Designing an antibody against CbiX

CbiX is a bacterial protein involved in making cobalamin, or vitamin B12. The binder here is an antibody Fv, made of a heavy and a light variable domain.

The target sequence, which may be one domain of the protein: MHTEKFLLIVDHGSKRPEAAAFLERLATQVATAKPDWQVRTAHLEICPPDIAEAIDRCVGDGAREIVIQPFFLLPGRHTREDIPAIAEAARVKHANCTIRVGAAIGEDDQMVEILVRRATALLAETS

The starting antibody: VH: EVQLVESGGGLVQPGGSLRLSCAASGYTFTRDIMNWVRQAPGKGLEWVGDILFSYDYANYNQNFKDRFTISRDKSKNTAYLQMNSLRAEDTAVYYCARVNVQGKGGRPFAYWGQGTLVTVSS VL: DIQMTQSPSSLSASVGDRVTITCRASESSSGLLLLVANWFQQKPGKAPKLLIYSTSYLASGVPSRFSGSGSGTDFTLTISSLQPEDFATYYCHQQGLFPSAFGQGTKVEIK

In silico complex, binder last:
């Protein structure tokens, strides 16, 4: 590994193991597409690891730059306030690591393409 | 060093069942996806299914979903393939393969077992 | 879900030849720019060996005469100068978020 780039994908957390399993599979696929990145997962609450713990682990594994991507469709209190506050506390704790927080995943023009593509495929099935 | 060893293959009659095992050594699975891939004699590779080891959550090739079950035992560092209602066309070498691309040095499908032969014949 | 179609199914070539194998993912309409392919070499009686991962990255210990490329649904494995030890069957593989798929294989025979 020649880079210290880490992506931390964060959801709310869930008691249902299917949600955490999905996030792990997603992280694996992102890492497959970007093999020079380290891709990890964390949860805001409910199940481990939480975001602060996951950041600590990333730094312990050599992270010099961490991008936190909220896996939340819509912006809200968690993406605007809670996650940024956790990131700020982590910046204080890990002065040699750059930590950035992205917007909610739904704030992306690709959402339009996803909807059109999925709807188009279903409409084609009505032959 | 990661090593994967399949076992449990053998001769079985049509309609029978077998359970295959894939045991790992030299490494404890954490966030691995363990895959089952088979190869009939003279044929290509066919993905059977996989399991995300941490969460006991499996995905299947639709052709096998009603007859095959993938599971794991964390304490034994082992994944399983339960095959039921076996048919002659299930005769193949069955491989397990690891996917773990997180952390340094990880690569998808870098580690395969040597395979275990299942023969379904009268 | 996704099916992978390789071309050709077999080929015969001389030592030193440039060999190209192609692989196309089926039109299940997943995002085109982030699809990736892995390439495997398999010799008789042996488990598959990873050659190329994530479309273009050379696996550890694989000679530099092997290269991979592609985007969208179209992927290519190239052997720039075929060697006697490259007699094998080659498989493409697409690892997706959903069920993965192997191509049917390309048998490479040395003349």
């Amino acid at each position: 590994m020649h880079t210290e780039k880490f992506l931390l994908i964060v959801d709310h957390g869930s008691k249902r193991p299917e949600a955490a399993a999905f996030l792990e599979r997603l992280a694996t696929q992102v890492a497959t597409a970007k093999p020079d990145w380290q891709v990890r997962t964390a949860h805001l609450e409910i199940c481990p690891p939480d975001i602060a713990e996951a950041i600590d682990r990333c730094v312990g594994d050599g992270a010099r730059e961490i991008v936190i991507q909220p896996f939340f469709l819509l912006p809200g209190r968690h993406t605007r306030e809670d996650i940024p506050a956790i990131a700020e506390a982590a910046r204080v704790k890990h002065a040699n690591c750059t930590i950035r927080v992205g917007a909610a995943i739904g704030e992306d023009d690709q959402m339009v393409e996803i909807l059109v593509r999925r709807a188009t495929a279903l409409l084609a099935e009505t032959s | 060093e990661v090593q994967l060893v399949e076992s449990g293959g053998g001769l079985v009659q049509p309609g029978g069942s077998l359970r295959l095992s894939c045991a790992a050594s030299g490494y404890t699975f954490t966030r691995d996806i363990m895959n089952w891939v088979r190869q009939a004699p003279g044929k290509g590779l066919e993905w059977v299914g996989d399991i995300l080891f941490s969460y006991d959550y499996a995905n299947y090739n639709q052709n096998f979903k009603d007859r095959f079950t993938i599971s794991r035992d964390k304490s034994k560092n082992t994944a399983y393939l339960q095959m039921n209602s076996l048919r002659a066309e299930d005769t193949a070498v069955y491989y397990c393969a690891r996917v773990n691309v997180q952390g340094k040095g990880g690569r998808p499908f870098a580690y395969w077992g040597q395979g275990t032969l299942v023969t379904v014949s009268s | 879900d996704i099916q992978m179609t390789q071309s050709p199914s077999s080929l015969s070539a001389s030592v030193g030849d440039r060999v190209t194998i192609t692989c196309r993912a089926s039109e299940s309409s997943s995002g085109l720019l982030l699809l990736v392919a892995n390439w495997f070499q398999q010799k008789p009686g042996k488990a598959p060996k990873l050659l190329i991962y994530s479309t273009s990255y050379l696996a550890s210990g694989v000679p530099s005469r092997f290269s991979g490329s592609g985007s969208g649904t179209d992927f290519t494995l190239t052997i720039s100068s075929l060697q006697p030890e490259d007699f094998a069957t080659y498989y493409c593989h697409q690892q997706g978020l959903f069920p993965s798929a192997f191509g049917q294989g390309t048998k490479v025979e040395i003349k």

The site centers on a helical stretch of the target from P17 to A33, where small alanines and threonines lie among charged residues such as E24 and R25. It continues through a loop at P35 and D36 into a strand at Q38, with R117 on another helix nearby. Antibody residues are always marked heavy or light and are numbered sequentially along each chain; unmarked residues are the target's.

All structures and effects on binding here are predictions from computer models, not measurements. A script chooses the swaps, and each variant is compared with the baseline, the best design so far.

What happens with heavy R31K, D50N and V99E together with light Q95R? The variant comes out far behind in the prediction, with no dependable model of the complex. In the baseline, heavy R31 forms a salt bridge with E24, heavy D50 forms one with R25, and light Q95 has a backbone hydrogen bond with Q29. Neutralizing the partner of R25 could be costly, but the blame cannot be divided.

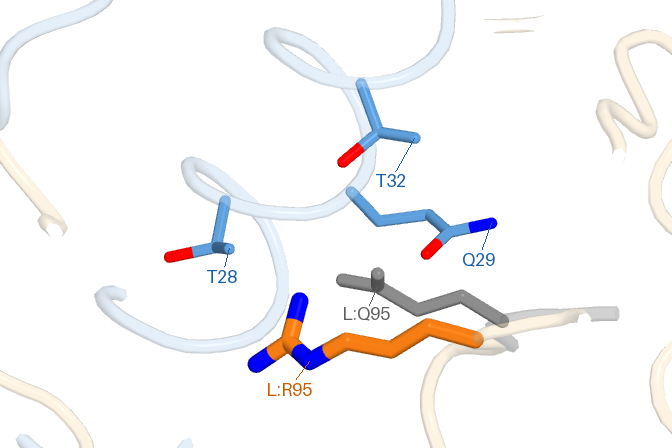
Light Q95R near T28, Q29 and T32, with the old side chain gray, the new one orange and the target's residues blue. Dashes in these pictures mark polar contacts in a single prediction; the text goes by what most predictions agree on, which may be fewer bonds.

How about heavy I51D in CDR-H2 with light Q95H in CDR-L3? This pair also lands far behind, and the model cannot settle on a placement. Heavy I51 only grazes R25, so a charge there may disturb the antibody's own packing. Histidine might instead fit poorly beside Q29.

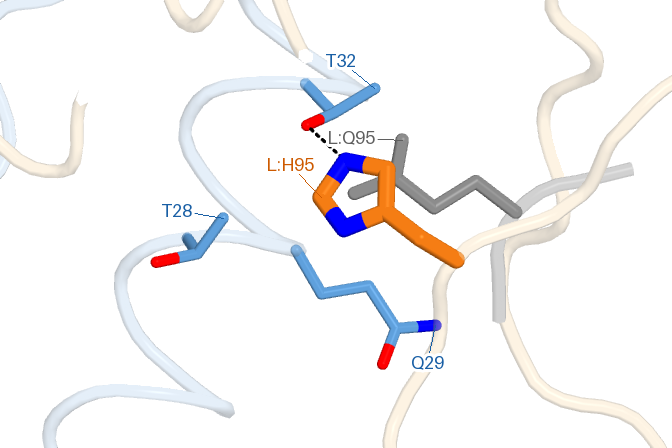
Light Q95H beside T28, Q29 and T32.

Do heavy Y55W and V101T help when joined by light Q95F and F98L? The combination comes out ahead in the prediction and becomes the baseline. Heavy W55 covers A20, A21 and E24 as tyrosine did, and adds a hydrogen bond to E24. Light F95 exchanges the bond with Q29 for packing against T28. Heavy T101 keeps valine's contacts with T28 and A31, while light 98 has no lasting contact either way.

Better nonpolar coverage of the helix may explain the gain, which comes despite losing the heavy R31 salt bridge and the heavy Y57 backbone hydrogen bond with R25.

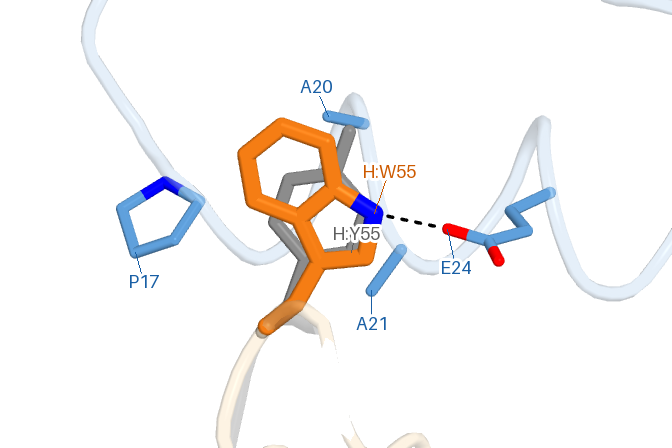
Heavy Y55W with P17, A20, A21 and E24.

What do heavy D50L and light S29K do? They put the variant far behind, without a reliable docked structure. Light S29 has no consistent contact in this baseline, though a lysine could bring positive charge near R117. The clearer suspect is heavy L50, which cannot form a salt bridge with R25.

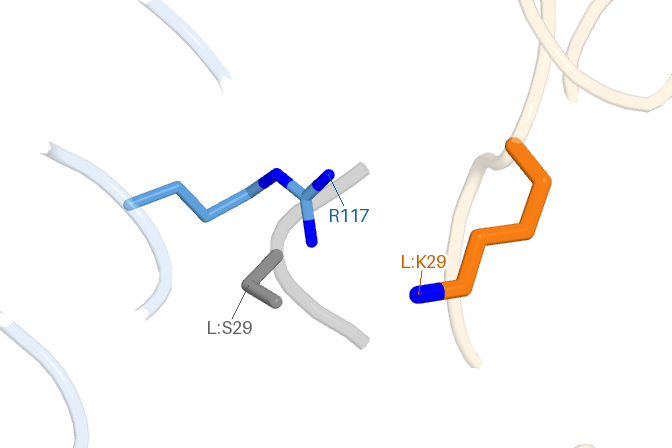
Light S29K and R117, with the variant laid onto the baseline's pose.

What about a lone framework swap, light Y53M? It comes out behind in the prediction. Methionine still touches P35, and elsewhere heavy R31 regains its salt bridge and heavy W55 reaches P17, so the contacts do not explain the loss. A flat aromatic ring may simply suit proline better than a flexible chain does.

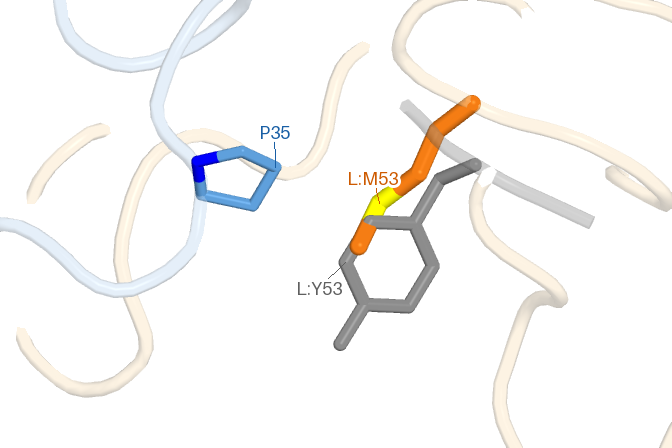
Light Y53M next to P35.

Can two leucines turn polar, with heavy L52Q and light L97T? The prediction puts this variant ahead, and both swaps are kept. Heavy L52 lay against A21, E24 and R25. Glutamine stays against A21 while hydrogen bonding to its backbone and to R25, which plausibly suits such a polar patch. Light T97 draws back from Q29, heavy W55 picks up P17, and light F95 loosens from T28. Neither swap is tested alone.

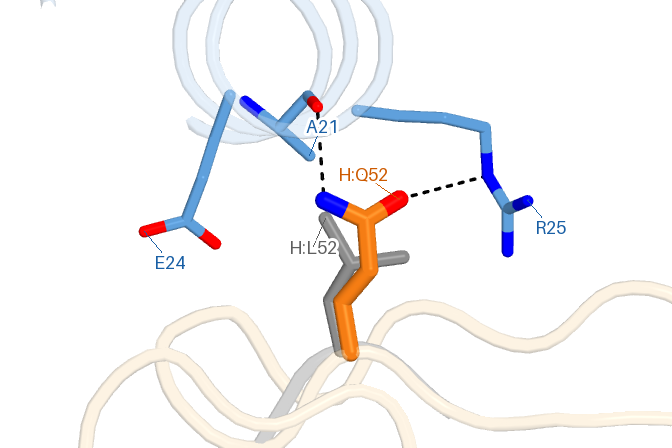
Heavy L52Q among A21, E24 and R25.

Where do heavy W55Y and light F95R leave the design? Far behind, with no trustworthy arrangement of the complex. Heavy W55 spans P17, A20, A21 and E24, while light F95 sits loosely by R25, T28, Q29 and T32. A smaller ring may cover less, and an arginine near R25 may be repelled.

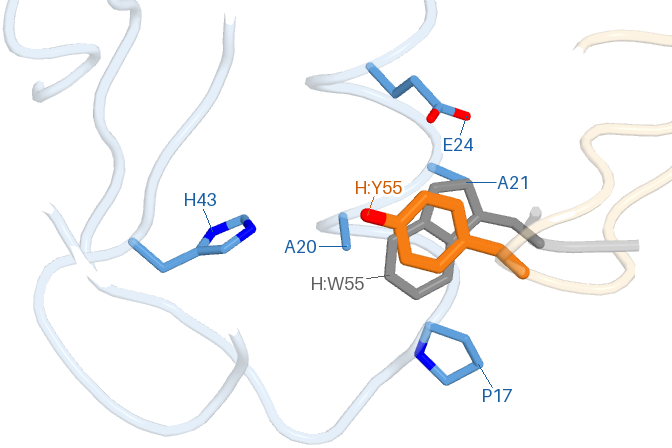
Heavy W55Y with P17, A20, A21, E24 and H43.

How does CDR-H3 take heavy V99S and P108R? The result trails far behind in the prediction. The old residues just brush T28 and T32, respectively, and the new ones hold no contact. Heavy K104 gains a salt bridge with E4 and heavy G105 a backbone hydrogen bond with P35, but heavy R31, I33 and T101 lose their packing against E24, T28 and A31. This suggests a reshaped loop that unsettles the fit on the helix.

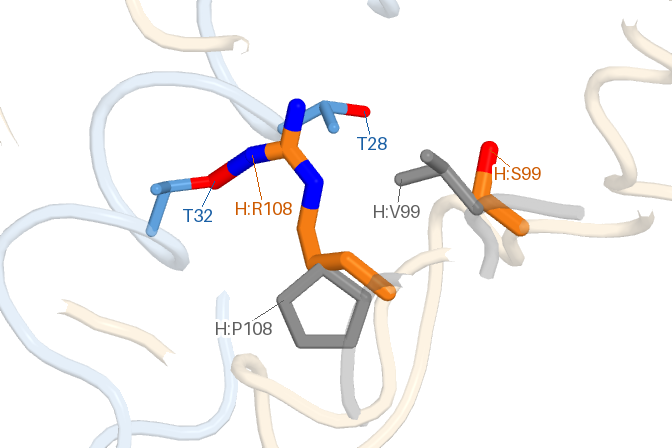
Heavy P108R and V99S near T28 and T32.

Is there room for light G96M in CDR-L3? This single swap comes out ahead and joins the baseline. Glycine offered only a backbone hydrogen bond with Q29. Methionine keeps it and lays a side chain against Q29 and T32, probably filling unused space. Elsewhere heavy Q52 settles against R25, and heavy T101 shifts from A31 to hydrogen bond with E24, while heavy R31 loses E24 and heavy G103 its bond with Q38.

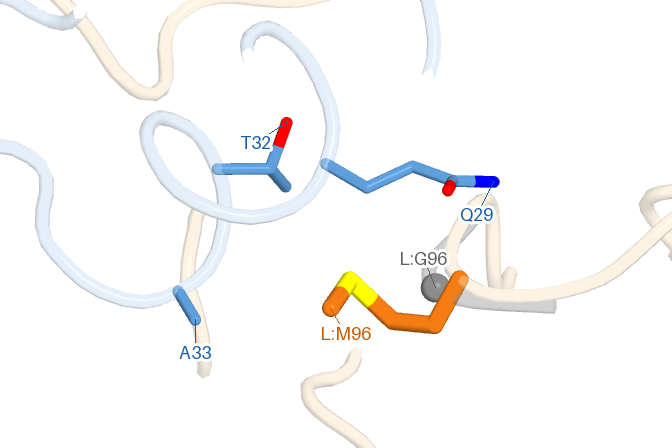
Light G96M beside Q29, T32 and A33.

What comes of enlarging two side chains, with heavy T101F and light V36I? The variant falls behind in the prediction. Light I36 touches T32 and A33 just as valine did. Heavy F101 keeps T28 but loses both the packing and the hydrogen bond with E24, making it the likelier cause.

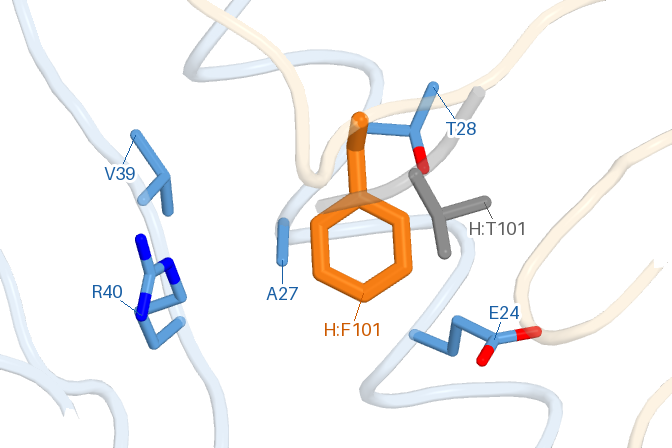
Heavy T101F with E24, A27, T28, V39 and R40.

And replacing two aromatic rings, through heavy Y57V and light F95M? This variant comes out ahead and is the new baseline. Heavy V57 meets E18 and A21 as tyrosine did, so the ring seems dispensable. Light M95 trades a backbone hydrogen bond with Q29 for packing against T32, perhaps helped by its flexibility. Heavy T101 loses its hold on E24 and T28, and heavy G106 a backbone bond with A31, so contacts alone do not account for the gain.

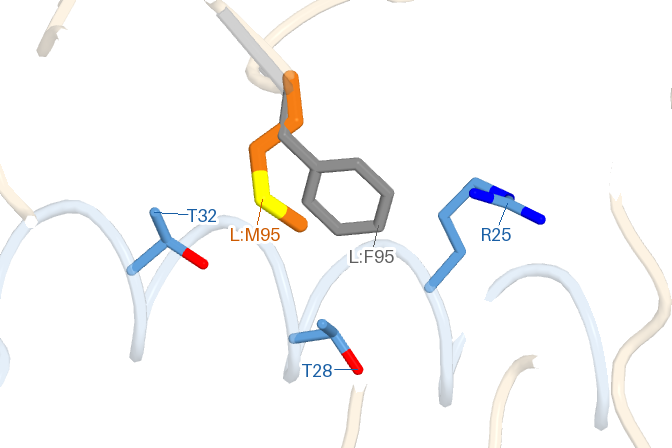
Light F95M near R25, T28 and T32.

How do heavy Q52H and Q102D fare alongside light S54V and L98I? They finish far behind in the prediction, and no convincing complex emerges. In the baseline, heavy Q52 hydrogen bonds to E24, R25 and the A21 backbone, a network histidine may not reproduce. Valine lacks the hydroxyl that light S54 offers the T32 backbone. Heavy Q102 skims the Q38 strand and light L98 rests against R25, so those swaps could matter too.

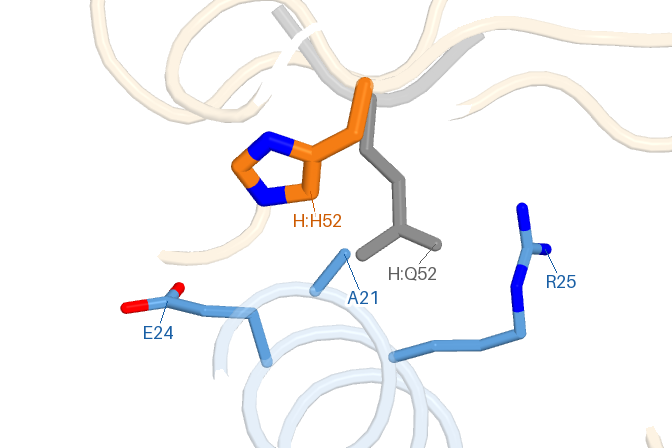
Heavy Q52H among A21, E24 and R25.

What if heavy P108R is paired with heavy I33V in CDR-H1? The variant ends up far behind. Heavy R108 hydrogen bonds to the A31 backbone, but the shorter heavy V33 gives up T28. Heavy Q52 loses its bond to E24, light V36 leaves A33, and heavy R31 comes close to the target's like-charged R57. Both variants with heavy R108 do badly, hinting that the proline supports the loop's shape.

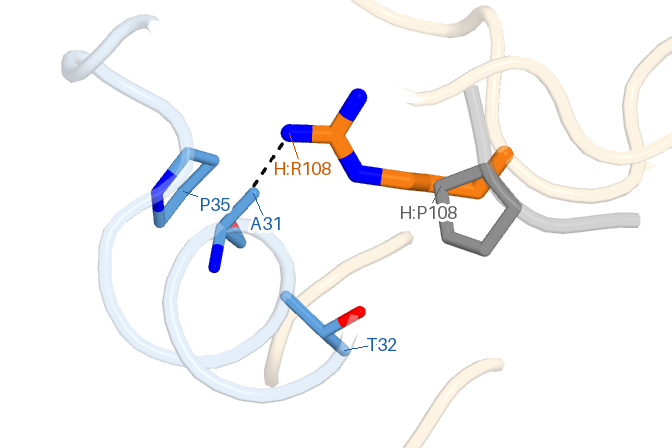
Heavy P108R near A31, T32 and P35.

What is the effect of heavy D50W and T101S with light S54R and Y57R? The prediction leaves them far behind, with the binding position uncertain. Heavy W50 cannot keep the salt bridge to R25, and heavy S101 has less bulk to offer A31. The arginines replace light S54, which bonds to the T32 backbone, and light Y57, which lies against P35 and hydrogen bonds to D36. They may crowd that loop.

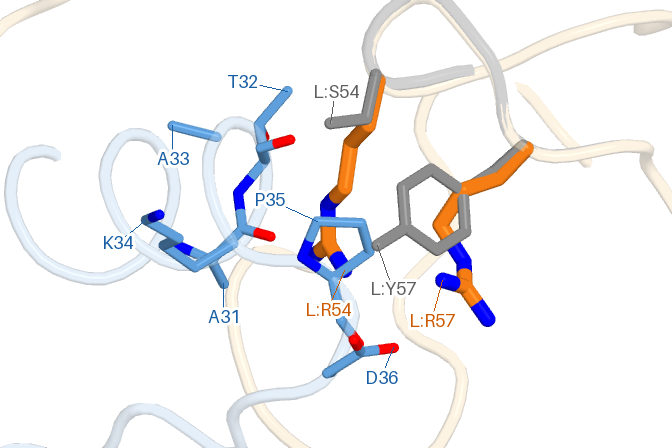
Light S54R and Y57R by the stretch from A31 to D36, with the variant laid onto the baseline's pose.

Does light A37V in CDR-L1 make a difference? It comes out about level, and the baseline stays. Neither alanine nor valine keeps a contact with the target, consistent with a position outside the interface.

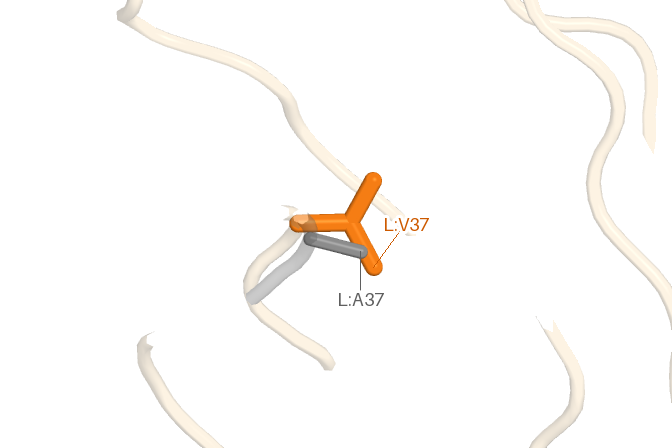
Light A37V, with no target residue close enough to be drawn.

What follows from restoring two starting residues, with heavy W55Y and light M96G? The variant slips behind in the prediction. Heavy Y55 no longer reaches P17, and light G96 keeps its backbone bond but loses the packing against Q29 and T32. Heavy Q52 also loses its bond to E24, and light V36 its contact with T32. Both smaller residues appear to leave useful surface uncovered.

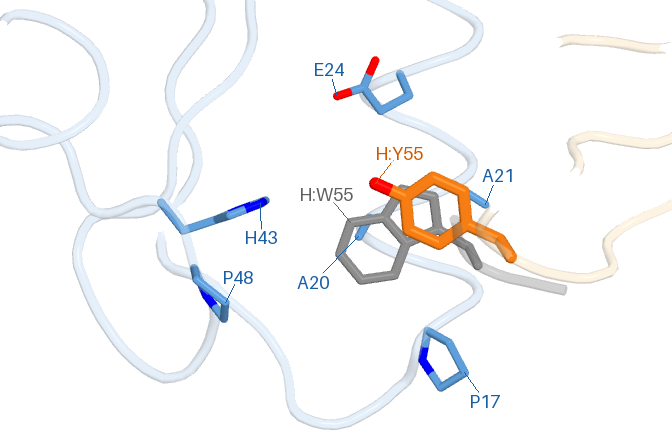
Heavy W55Y with P17, A20, A21, E24, H43 and P48.

How do two new rings, heavy I33W and light L32Y, compare? They come out roughly even with the baseline and are not kept. Heavy W33 extends from T28 to E24 and R25 and hydrogen bonds to T28, while light Y32 leans on R117, which leucine only grazed. However, heavy Q52 loses its contact with A21 and its hydrogen bonds to A21 and E24, so gains and losses may cancel.

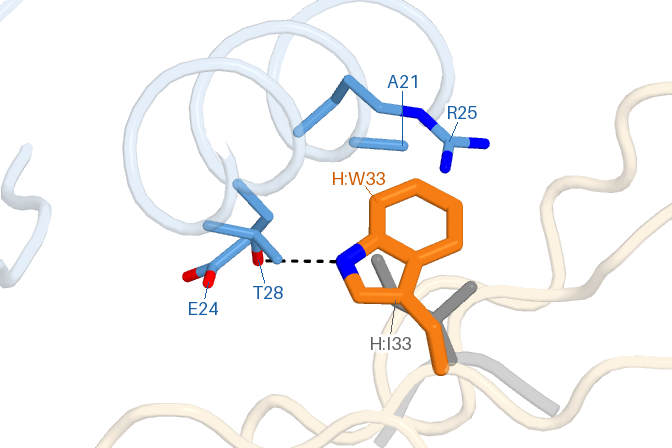
Heavy I33W with A21, E24, R25 and T28.

The best design carries heavy L52Q, Y55W, Y57V and V101T with light Q95M, G96M, L97T and F98L. It comes out far ahead of the start in the prediction, with a confidently modelled interface.

Its sequence: VH: EVQLVESGGGLVQPGGSLRLSCAASGYTFTRDIMNWVRQAPGKGLEWVGDIQFSWDVANYNQNFKDRFTISRDKSKNTAYLQMNSLRAEDTAVYYCARVNTQGKGGRPFAYWGQGTLVTVSS VL: DIQMTQSPSSLSASVGDRVTITCRASESSSGLLLLVANWFQQKPGKAPKLLIYSTSYLASGVPSRFSGSGSGTDFTLTISSLQPEDFATYYCHQMMTLPSAFGQGTKVEIK

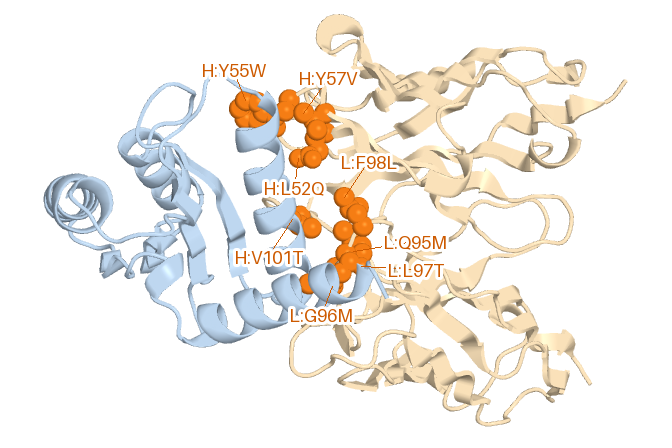
The whole final complex, with the target pale blue, the antibody pale orange and side chains that differ from the start as orange spheres.

The predictions favor a binder that follows the helix closely and matches its chemistry. At the P17 end, that means a broad tryptophan at heavy 55, with valine enough at heavy 57. Around E24 and R25, it means an acid at heavy 50 and a hydrogen-bonding glutamine at heavy 52. Farther along, modest side chains at heavy 33 and 101 meet T28 and A31, and methionines at light 95 and 96 cover Q29 and T32. Beyond the helix, tyrosines at light 53 and 57 and serine at light 54 hold P35 and its neighbors.

The firmest evidence comes from single swaps, which favor methionine over glycine at light 96 and tyrosine over methionine at light 53. Removing heavy D50, putting arginine or histidine at light 95, and replacing heavy P108 with arginine appear only in variants predicted to bind far worse. Each always comes with other swaps, but these are the changes the predictions most suggest avoiding.